Engineer: A tyrosine, able both to pack and to hydrogen bond, stands out in this mostly helical site on a VRR-NUC domain-containing protein.

The target sequence is MPPRLTDHERRLRTITEAAWQSKVQQLLTVYGWRWFHAPNNRPGRGGYVQNIKAGYPDITAVRGNRTIYAELKTETGKTTEDQDAWLEDLANAGHETYVWRPRDIDDVIAILSSQWKPAKAA

The starting minibinder is MSRRERALEAIKEAREEFAKSDNPWLRALAETDPENASEAVIRILRAARDSPGFKEIRKELAPLFEALVIYELLEEDQ

A model of the two together, with the target as the first chain:
Amino acid sequence: MPPRLTDHERRLRTITEAAWQSKVQQLLTVYGWRWFHAPNNRPGRGGYVQNIKAGYPDITAVRGNRTIYAELKTETGKTTEDQDAWLEDLANAGHETYVWRPRDIDDVIAILSSQWKPAKAA
Amino acid sequence: MSRRERALEAIKEAREEFAKSDNPWLRALAETDPENASEAVIRILRAARDSPGFKEIRKELAPLFEALVIYELLEEDQ
Repeated sequence: MPPRLTDHERRLRTITEAAWQSKVQQLLTVYGWRWFHAPNNRPGRGGYVQNIKAGYPDITAVRGNRTIYAELKTETGKTTEDQDAWLEDLANAGHETYVWRPRDIDDVIAILSSQWKPAKAA
Repeated sequence: MSRRERALEAIKEAREEFAKSDNPWLRALAETDPENASEAVIRILRAARDSPGFKEIRKELAPLFEALVIYELLEEDQ
């Protein structure tokens, strides 16, 4: 039988990339990361030189001795070959790299909060 | 319990802890209408940004903010 989506999985698939990006950026700010989001190329401007390399990660963030590169996707979105190549080269260079979808929200929180706040007092 | 419901319970728990705080900003947040809690956190962070205690306040607000981010991410449009 084909699998059925749970209500949770169905909800995840409705989340837009913009909404997901907004929440990730809020978490970055709260956990004290210095970050930026790479600008998108705009089709239709034709005739001028673009400085933004195809597939460069959406998010660059630094905090202390950590640098993170992350690609943000909707639940069903796919990375391009250029995005995969950038993340692979950055990972091989020793940096933390991620592809984050809304299903990853708990992992995102754990990754971004690690070594930032003390454990909760009992 | 759904993930969204667990986030709501975490919001309630954090607000109960903040109500006991010696910090008047945290006590005020505990009294904030739950519908406006993430805006209140952002407002507090913006107001505290230039204050001497900014880093300490941010860390204390983080558990509530985490729960609110999850709740808002997973809430249905009304």

How do they meet?

Analyst: Mainly through the binder's fourth helix, whose Glu66 hydrogen bonds to that tyrosine, the target's Tyr31. All structures and binding effects here come from computation, and none is a measurement. The starting design is our first reference.

Engineer: What about F65N with L73Q? In helix 4, Phe65 rests on the target's Gln26 and Val30. Leu73 contacts its Ile15, Trp20, Lys23 and Ile105, with a backbone hydrogen bond to Arg11.

Analyst: The pair is predicted to diminish binding sharply, and no reliable pose emerges. Polar amides probably suit these largely greasy surfaces poorly.

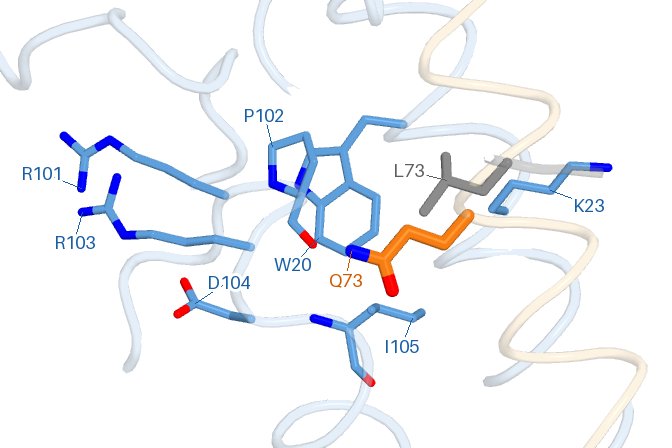
L73Q overlaid on the earlier pose near target Trp20, Lys23 and Ile105, with the old side chain gray, the new one orange and target residues blue. Here and below, any dashes link polar atoms that lie close in one sampled model; the text follows the consensus of the predictions, so the two can differ.

Engineer: Take R3K, K59L and V69A. Arg3, in helix 1, forms a salt bridge with target Asp106. In helix 4, Lys59 lies against target Trp116 and Lys117, and Val69 against Lys23 and Leu27.

Analyst: Together they are predicted to be very damaging, leaving the binder's placement uncertain. Alanine may leave a gap over Leu27, though any of the mutations could contribute.

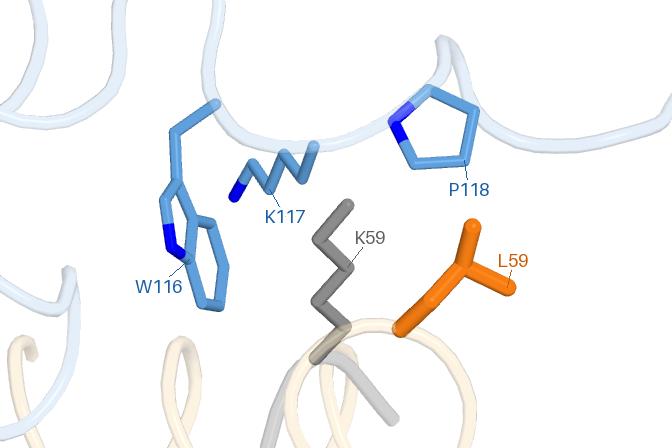
K59L overlaid on the earlier pose beside target Trp116 and Lys117.

Engineer: And E31R in helix 2 with D77A near the binder's end? Neither original residue has a steady target contact.

Analyst: They are predicted to be tolerated, with no clear gain, so the reference stays. Arg31 makes no lasting contact, while Ala77 settles on target Arg11 and Ile15. Elsewhere, backbone bonds to Arg11 disappear and the binder's Arg4 approaches that like charge, perhaps offsetting the new packing.

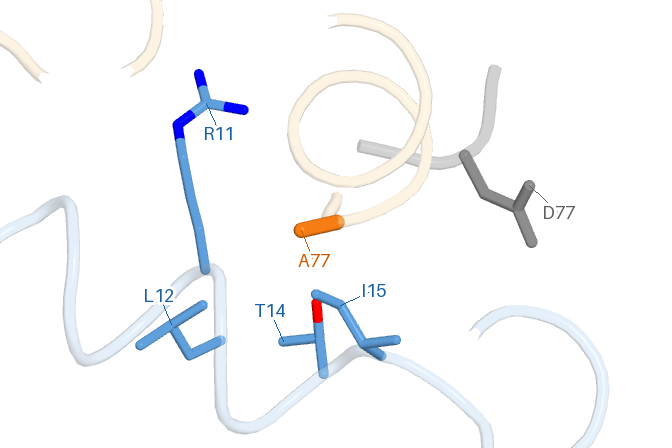
D77A near target Arg11 and Ile15, with the old binder overlaid on the new pose.

Engineer: How do L45V and I70F fare? Leu45, in helix 3, grazes target Val30, and Ile70, in helix 4, sits on Ile109.

Analyst: A large loss of binding is predicted. Val45 still only grazes Val30. Phe70 reaches both Ile105 and Ile109, but the pose shifts, and binder residues 74 and 75 lose their backbone bonds to target Arg11. The ring may be too bulky here.

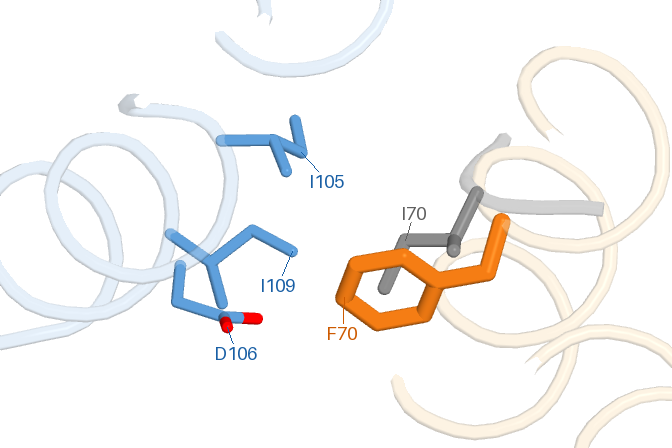
I70F beside target Ile105 and Ile109.

Engineer: Consider V41I and F65M. Val41, in helix 3, has no steady target contact, and Phe65 covers the target's Gln26 and Val30.

Analyst: This design is predicted to boost binding and becomes the reference. Met65 keeps the same partners, and Ile41 still has none. In helix 3, Ser38 gains a hydrogen bond to target Gln26, and Ile42 meets Gln26 and Thr29, although Leu73 loses its bond to Arg11. Flexible methionine may let helix 3 settle closer, but the mutations' effects cannot be separated.

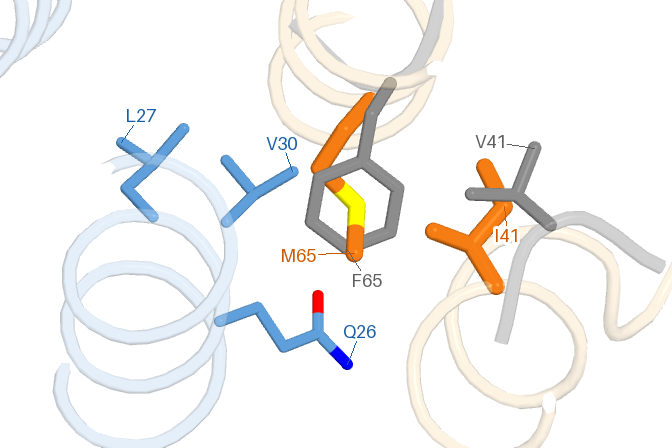
F65M and V41I, with target Gln26, Leu27 and Val30.

Engineer: What of I42H with V69Q? Ile42 now touches target Gln26 and Thr29, and Val69 touches Lys23 and Leu27.

Analyst: The combination is predicted to be severely damaging. Gln69 keeps its packing and adds hydrogen bonds to Lys23 and Gln26, while His42 only brushes Gln26. The new bonds may not repay the cost of taking polar groups out of water.

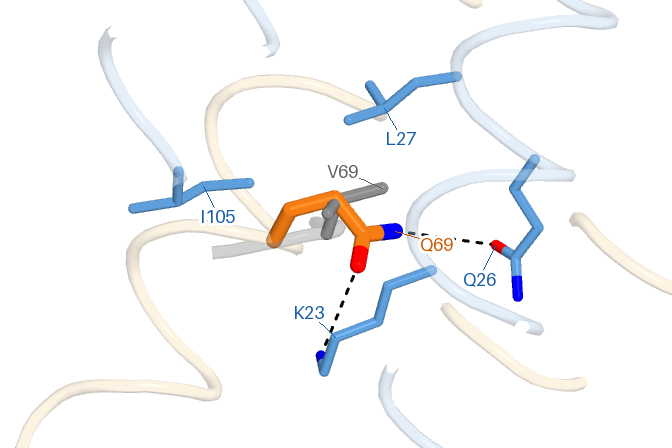
V69Q among target Lys23, Gln26 and Leu27.

Engineer: Suppose we make E39M and E72I. Glu39, in helix 3, skims target Gln26, and Glu72, in helix 4, forms a salt bridge with Lys23.

Analyst: That is predicted to diminish binding greatly, with no dependable pose. Isoleucine cannot pair with the lysine's charge, but that need not be the cause, since position 39 changes too.

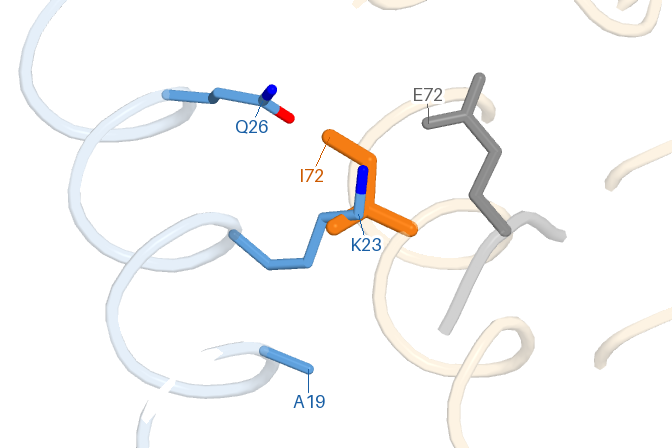
E72I overlaid on the earlier pose near target Ala19, Lys23 and Gln26.

Engineer: And E39H, R58I and V69N? Glu39 skims target Gln26, and Val69 lies on Lys23 and Leu27. Arg58, in helix 4, contacts target Val30 and Gly32 and hydrogen bonds to the Val30 backbone.

Analyst: These are predicted to be highly damaging, and the complex has no well-defined arrangement. Isoleucine cannot supply arginine's side-chain hydrogen bond, and asparagine is probably a poor partner for Leu27.

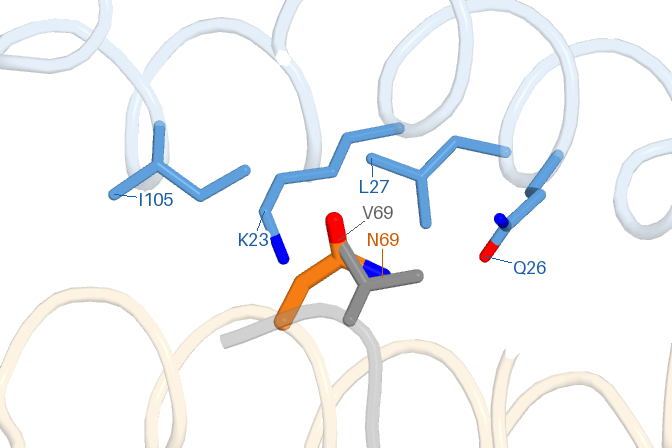
V69N with target Lys23, Gln26 and Leu27.

Engineer: How about S38L and V69Y? Ser38 hydrogen bonds to the target's Lys23 and Gln26, and Val69 sits against Lys23 and Leu27.

Analyst: They are predicted to diminish binding steeply, without a trustworthy pose. Leucine gives up serine's hydroxyl, and tyrosine may crowd a space that fits valine.

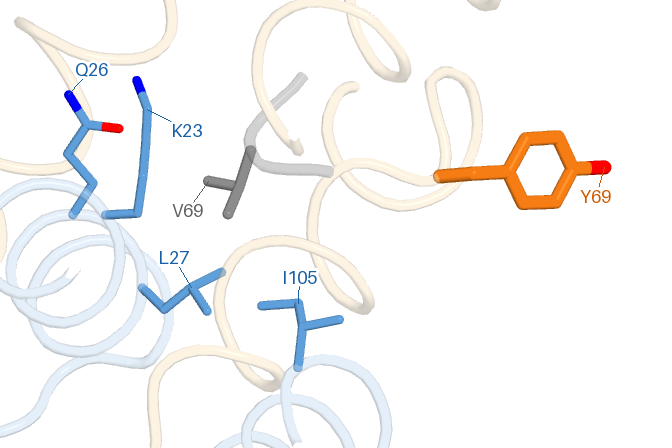
V69Y overlaid on the earlier pose near target Lys23, Gln26 and Leu27.

Engineer: Take R58K, E72K and L73F. Arg58 bonds to the target's Val30 backbone, Glu72 pairs with its Lys23, and Leu73 nestles among Ile15, Trp20, Lys23 and Ile105.

Analyst: The set is predicted to be very damaging, and the binder finds no convincing position. Phenylalanine may overfill the leucine's niche, though both lysines also alter polar contacts.

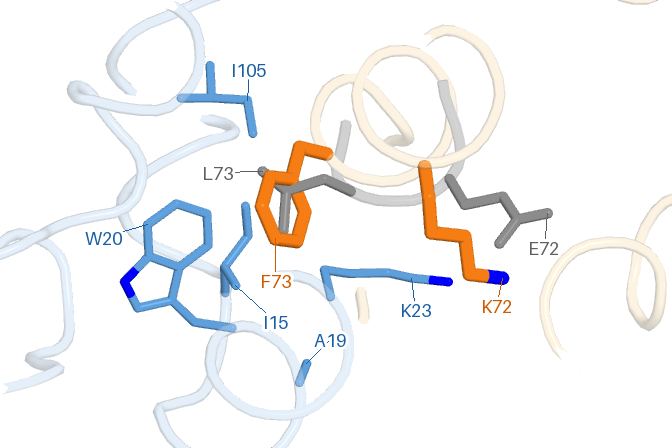
L73F and E72K near target Ile15, Trp20 and Lys23.

Engineer: What happens with I42H and L73I? Ile42 meets target Gln26 and Thr29, and Leu73 fills that niche by Trp20.

Analyst: This pair is predicted to diminish binding. Ile73 keeps all of leucine's partners, but His42 loses Thr29. The binder also loses the bond from Ser38 to Gln26 and Leu74's contact with target His8. Histidine or isoleucine's different branching could be responsible.

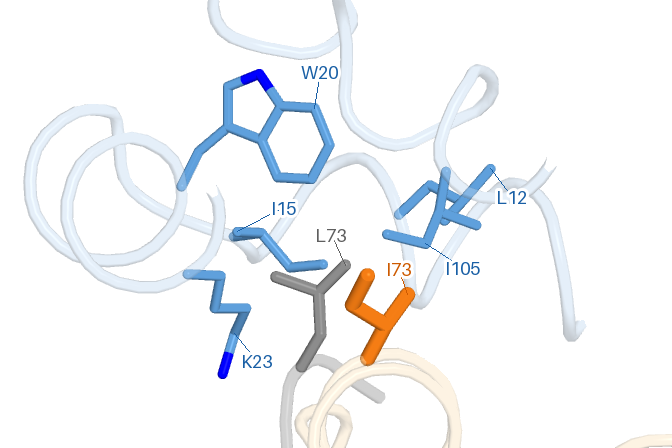
L73I among target Ile15, Trp20, Lys23 and Ile105.

Engineer: Consider S38I, L74E and D77A. Ser38 bonds to target Lys23 and Gln26, Leu74 leans on His8, and Asp77 has no steady partner.

Analyst: The mutations are predicted to be advantageous, and this design is the new reference. Ile38 lies against Gln26, Glu74 scarcely reaches His8, and Ala77 contacts target Arg11, Leu12 and Ile15. The binder's Ala62 also gains target Val30, while Ile42 leaves Gln26 and Leu73 leaves Lys23. Added nonpolar packing plausibly helps, although D77A brings no net gain in its earlier pairing with E31R.

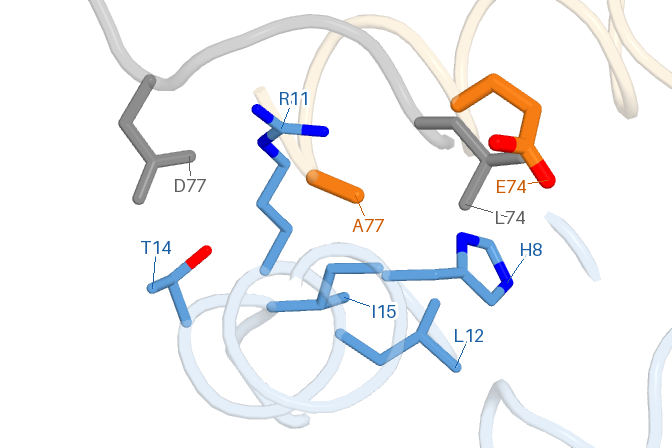
L74E and D77A near target His8, Arg11, Leu12 and Ile15.

Engineer: And E66S, E72K and A77L? Glu66 bonds to target Tyr31 and touches Ile109, Glu72 pairs with Lys23, and Ala77 rests on Arg11, Leu12 and Ile15.

Analyst: Binding is predicted to stay about level, so the reference is unchanged. Ser66 keeps both contacts, and Lys72 lies along Lys23 without a salt bridge. Leu77 exchanges Ile15 for His8 and bonds to Arg11 through its backbone. The salt bridge seems dispensable here, unless the other changes compensate.

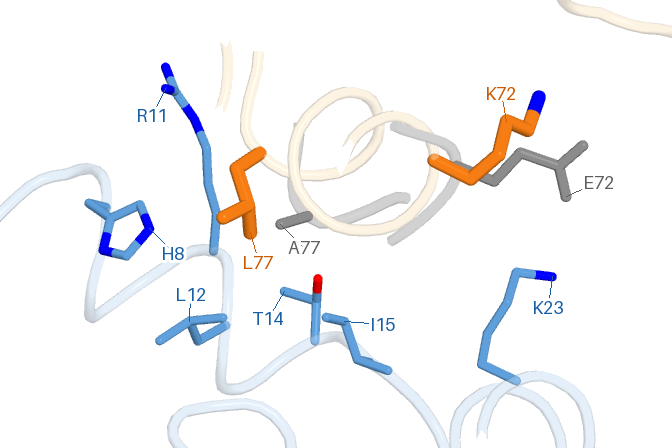
A77L and E72K with target His8, Arg11, Leu12 and Lys23.

Engineer: What about I70H with E74K? Ile70 covers target Ile109, and Glu74 is only just in contact with His8.

Analyst: The result is predicted to be strongly damaging, with no credible pose. Histidine probably matches Ile109 poorly, and lysine adds positive charge near the target's arginine-rich first helix.

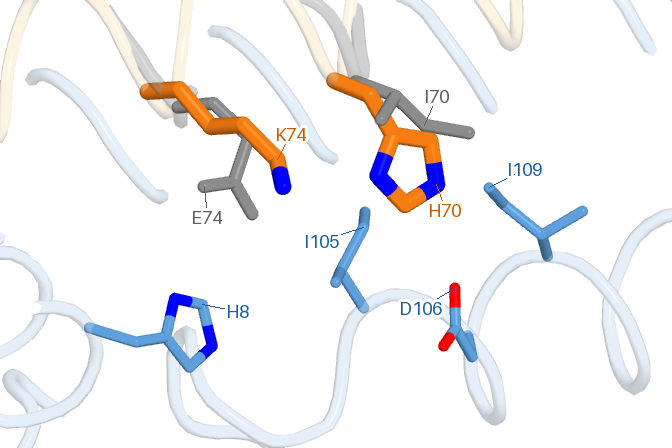
I70H and E74K near target His8, Ile105 and Ile109.

Engineer: How do I42L and E76M fare? Ile42 now only brushes target Thr29, and Glu76, toward the end of helix 4, touches Ala19.

Analyst: They are predicted to boost binding, and both enter the reference. Leu42 sits more fully on Thr29. Met76 spans target Ile15 and Ala19 and makes a backbone hydrogen bond to Thr14, while Ala77 gives up Ile15. Methionine likely suits this nonpolar patch better than a charged glutamate, though Leu42 may share the credit.

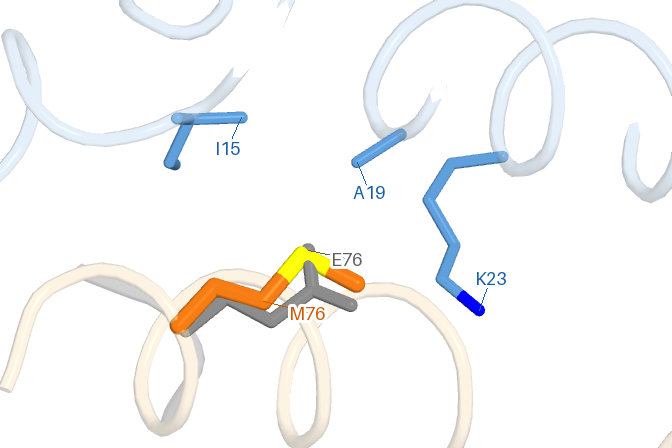
E76M beside target Ile15 and Ala19.

Engineer: Take E66F and M76I. Glu66 bonds to target Tyr31 and lies against it and Ile109. Met76 covers Ile15 and Ala19, with its backbone bond to Thr14.

Analyst: These are predicted to diminish binding heavily. Phe66 contacts target Leu27 and Tyr31 but cannot make the hydrogen bond, and Ile76 keeps only Ala19. The binder's Ala77 picks up Thr14 and Ile15 but loses Leu12, and Ile70 leaves Ile109. The missing bond and the shorter reach at 76 may both matter.

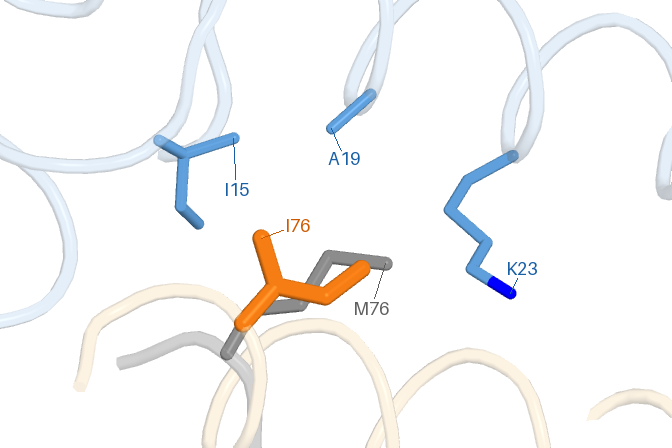
M76I near target Ile15 and Ala19.

Engineer: Which design is best overall?

Analyst: The one carrying S38I, V41I, I42L, F65M, L74E, E76M and D77A. It is predicted to bind far better than the start, with a confidently modelled interface.

Its sequence is MSRRERALEAIKEAREEFAKSDNPWLRALAETDPENAIEAILRILRAARDSPGFKEIRKELAPLMEALVIYELEEMAQ

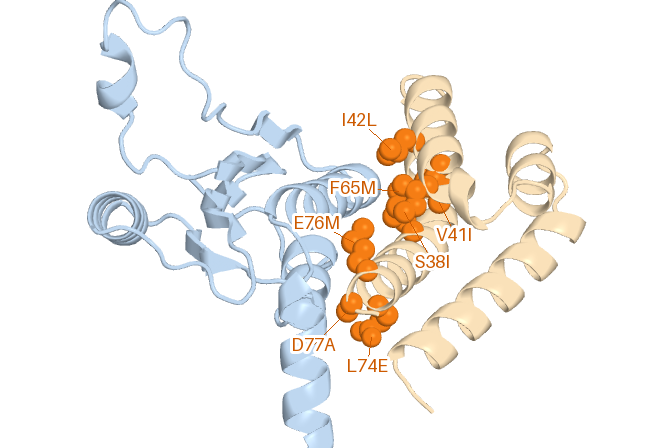
The final complex, with the target pale blue, the binder pale orange and side chains that differ from the start as orange spheres.

Engineer: So what does this target want from a binder?

Analyst: The predictions favor a helix lined with closely fitting nonpolar side chains, though the mutations come in groups and individual roles are inferred. Val69 sits on the target's Lys23 and Leu27, Ile70 on Ile109, and Leu73 on Ile15, Trp20 and Ile105. Met65 covers target Gln26 and Val30, while Met76 and Ala77 extend the interface over Arg11, Leu12, Ile15 and Ala19. From helix 3, Ile38, Leu42 and Leu45 meet target Gln26, Thr29 and Val30.

Among polar residues, the predictions favor a hydrogen-bonding partner for target Tyr31 at position 66, either glutamate or serine. The best design also keeps Arg58 against target Val30, Tyr31 and Gly32, Arg3 paired with Asp106, and Glu72 paired with Lys23, though that last charge appears negotiable. They argue against histidine at 42, shrinking Val69, and polar or aromatic replacements at 69, 70 and 73, even where these add contacts.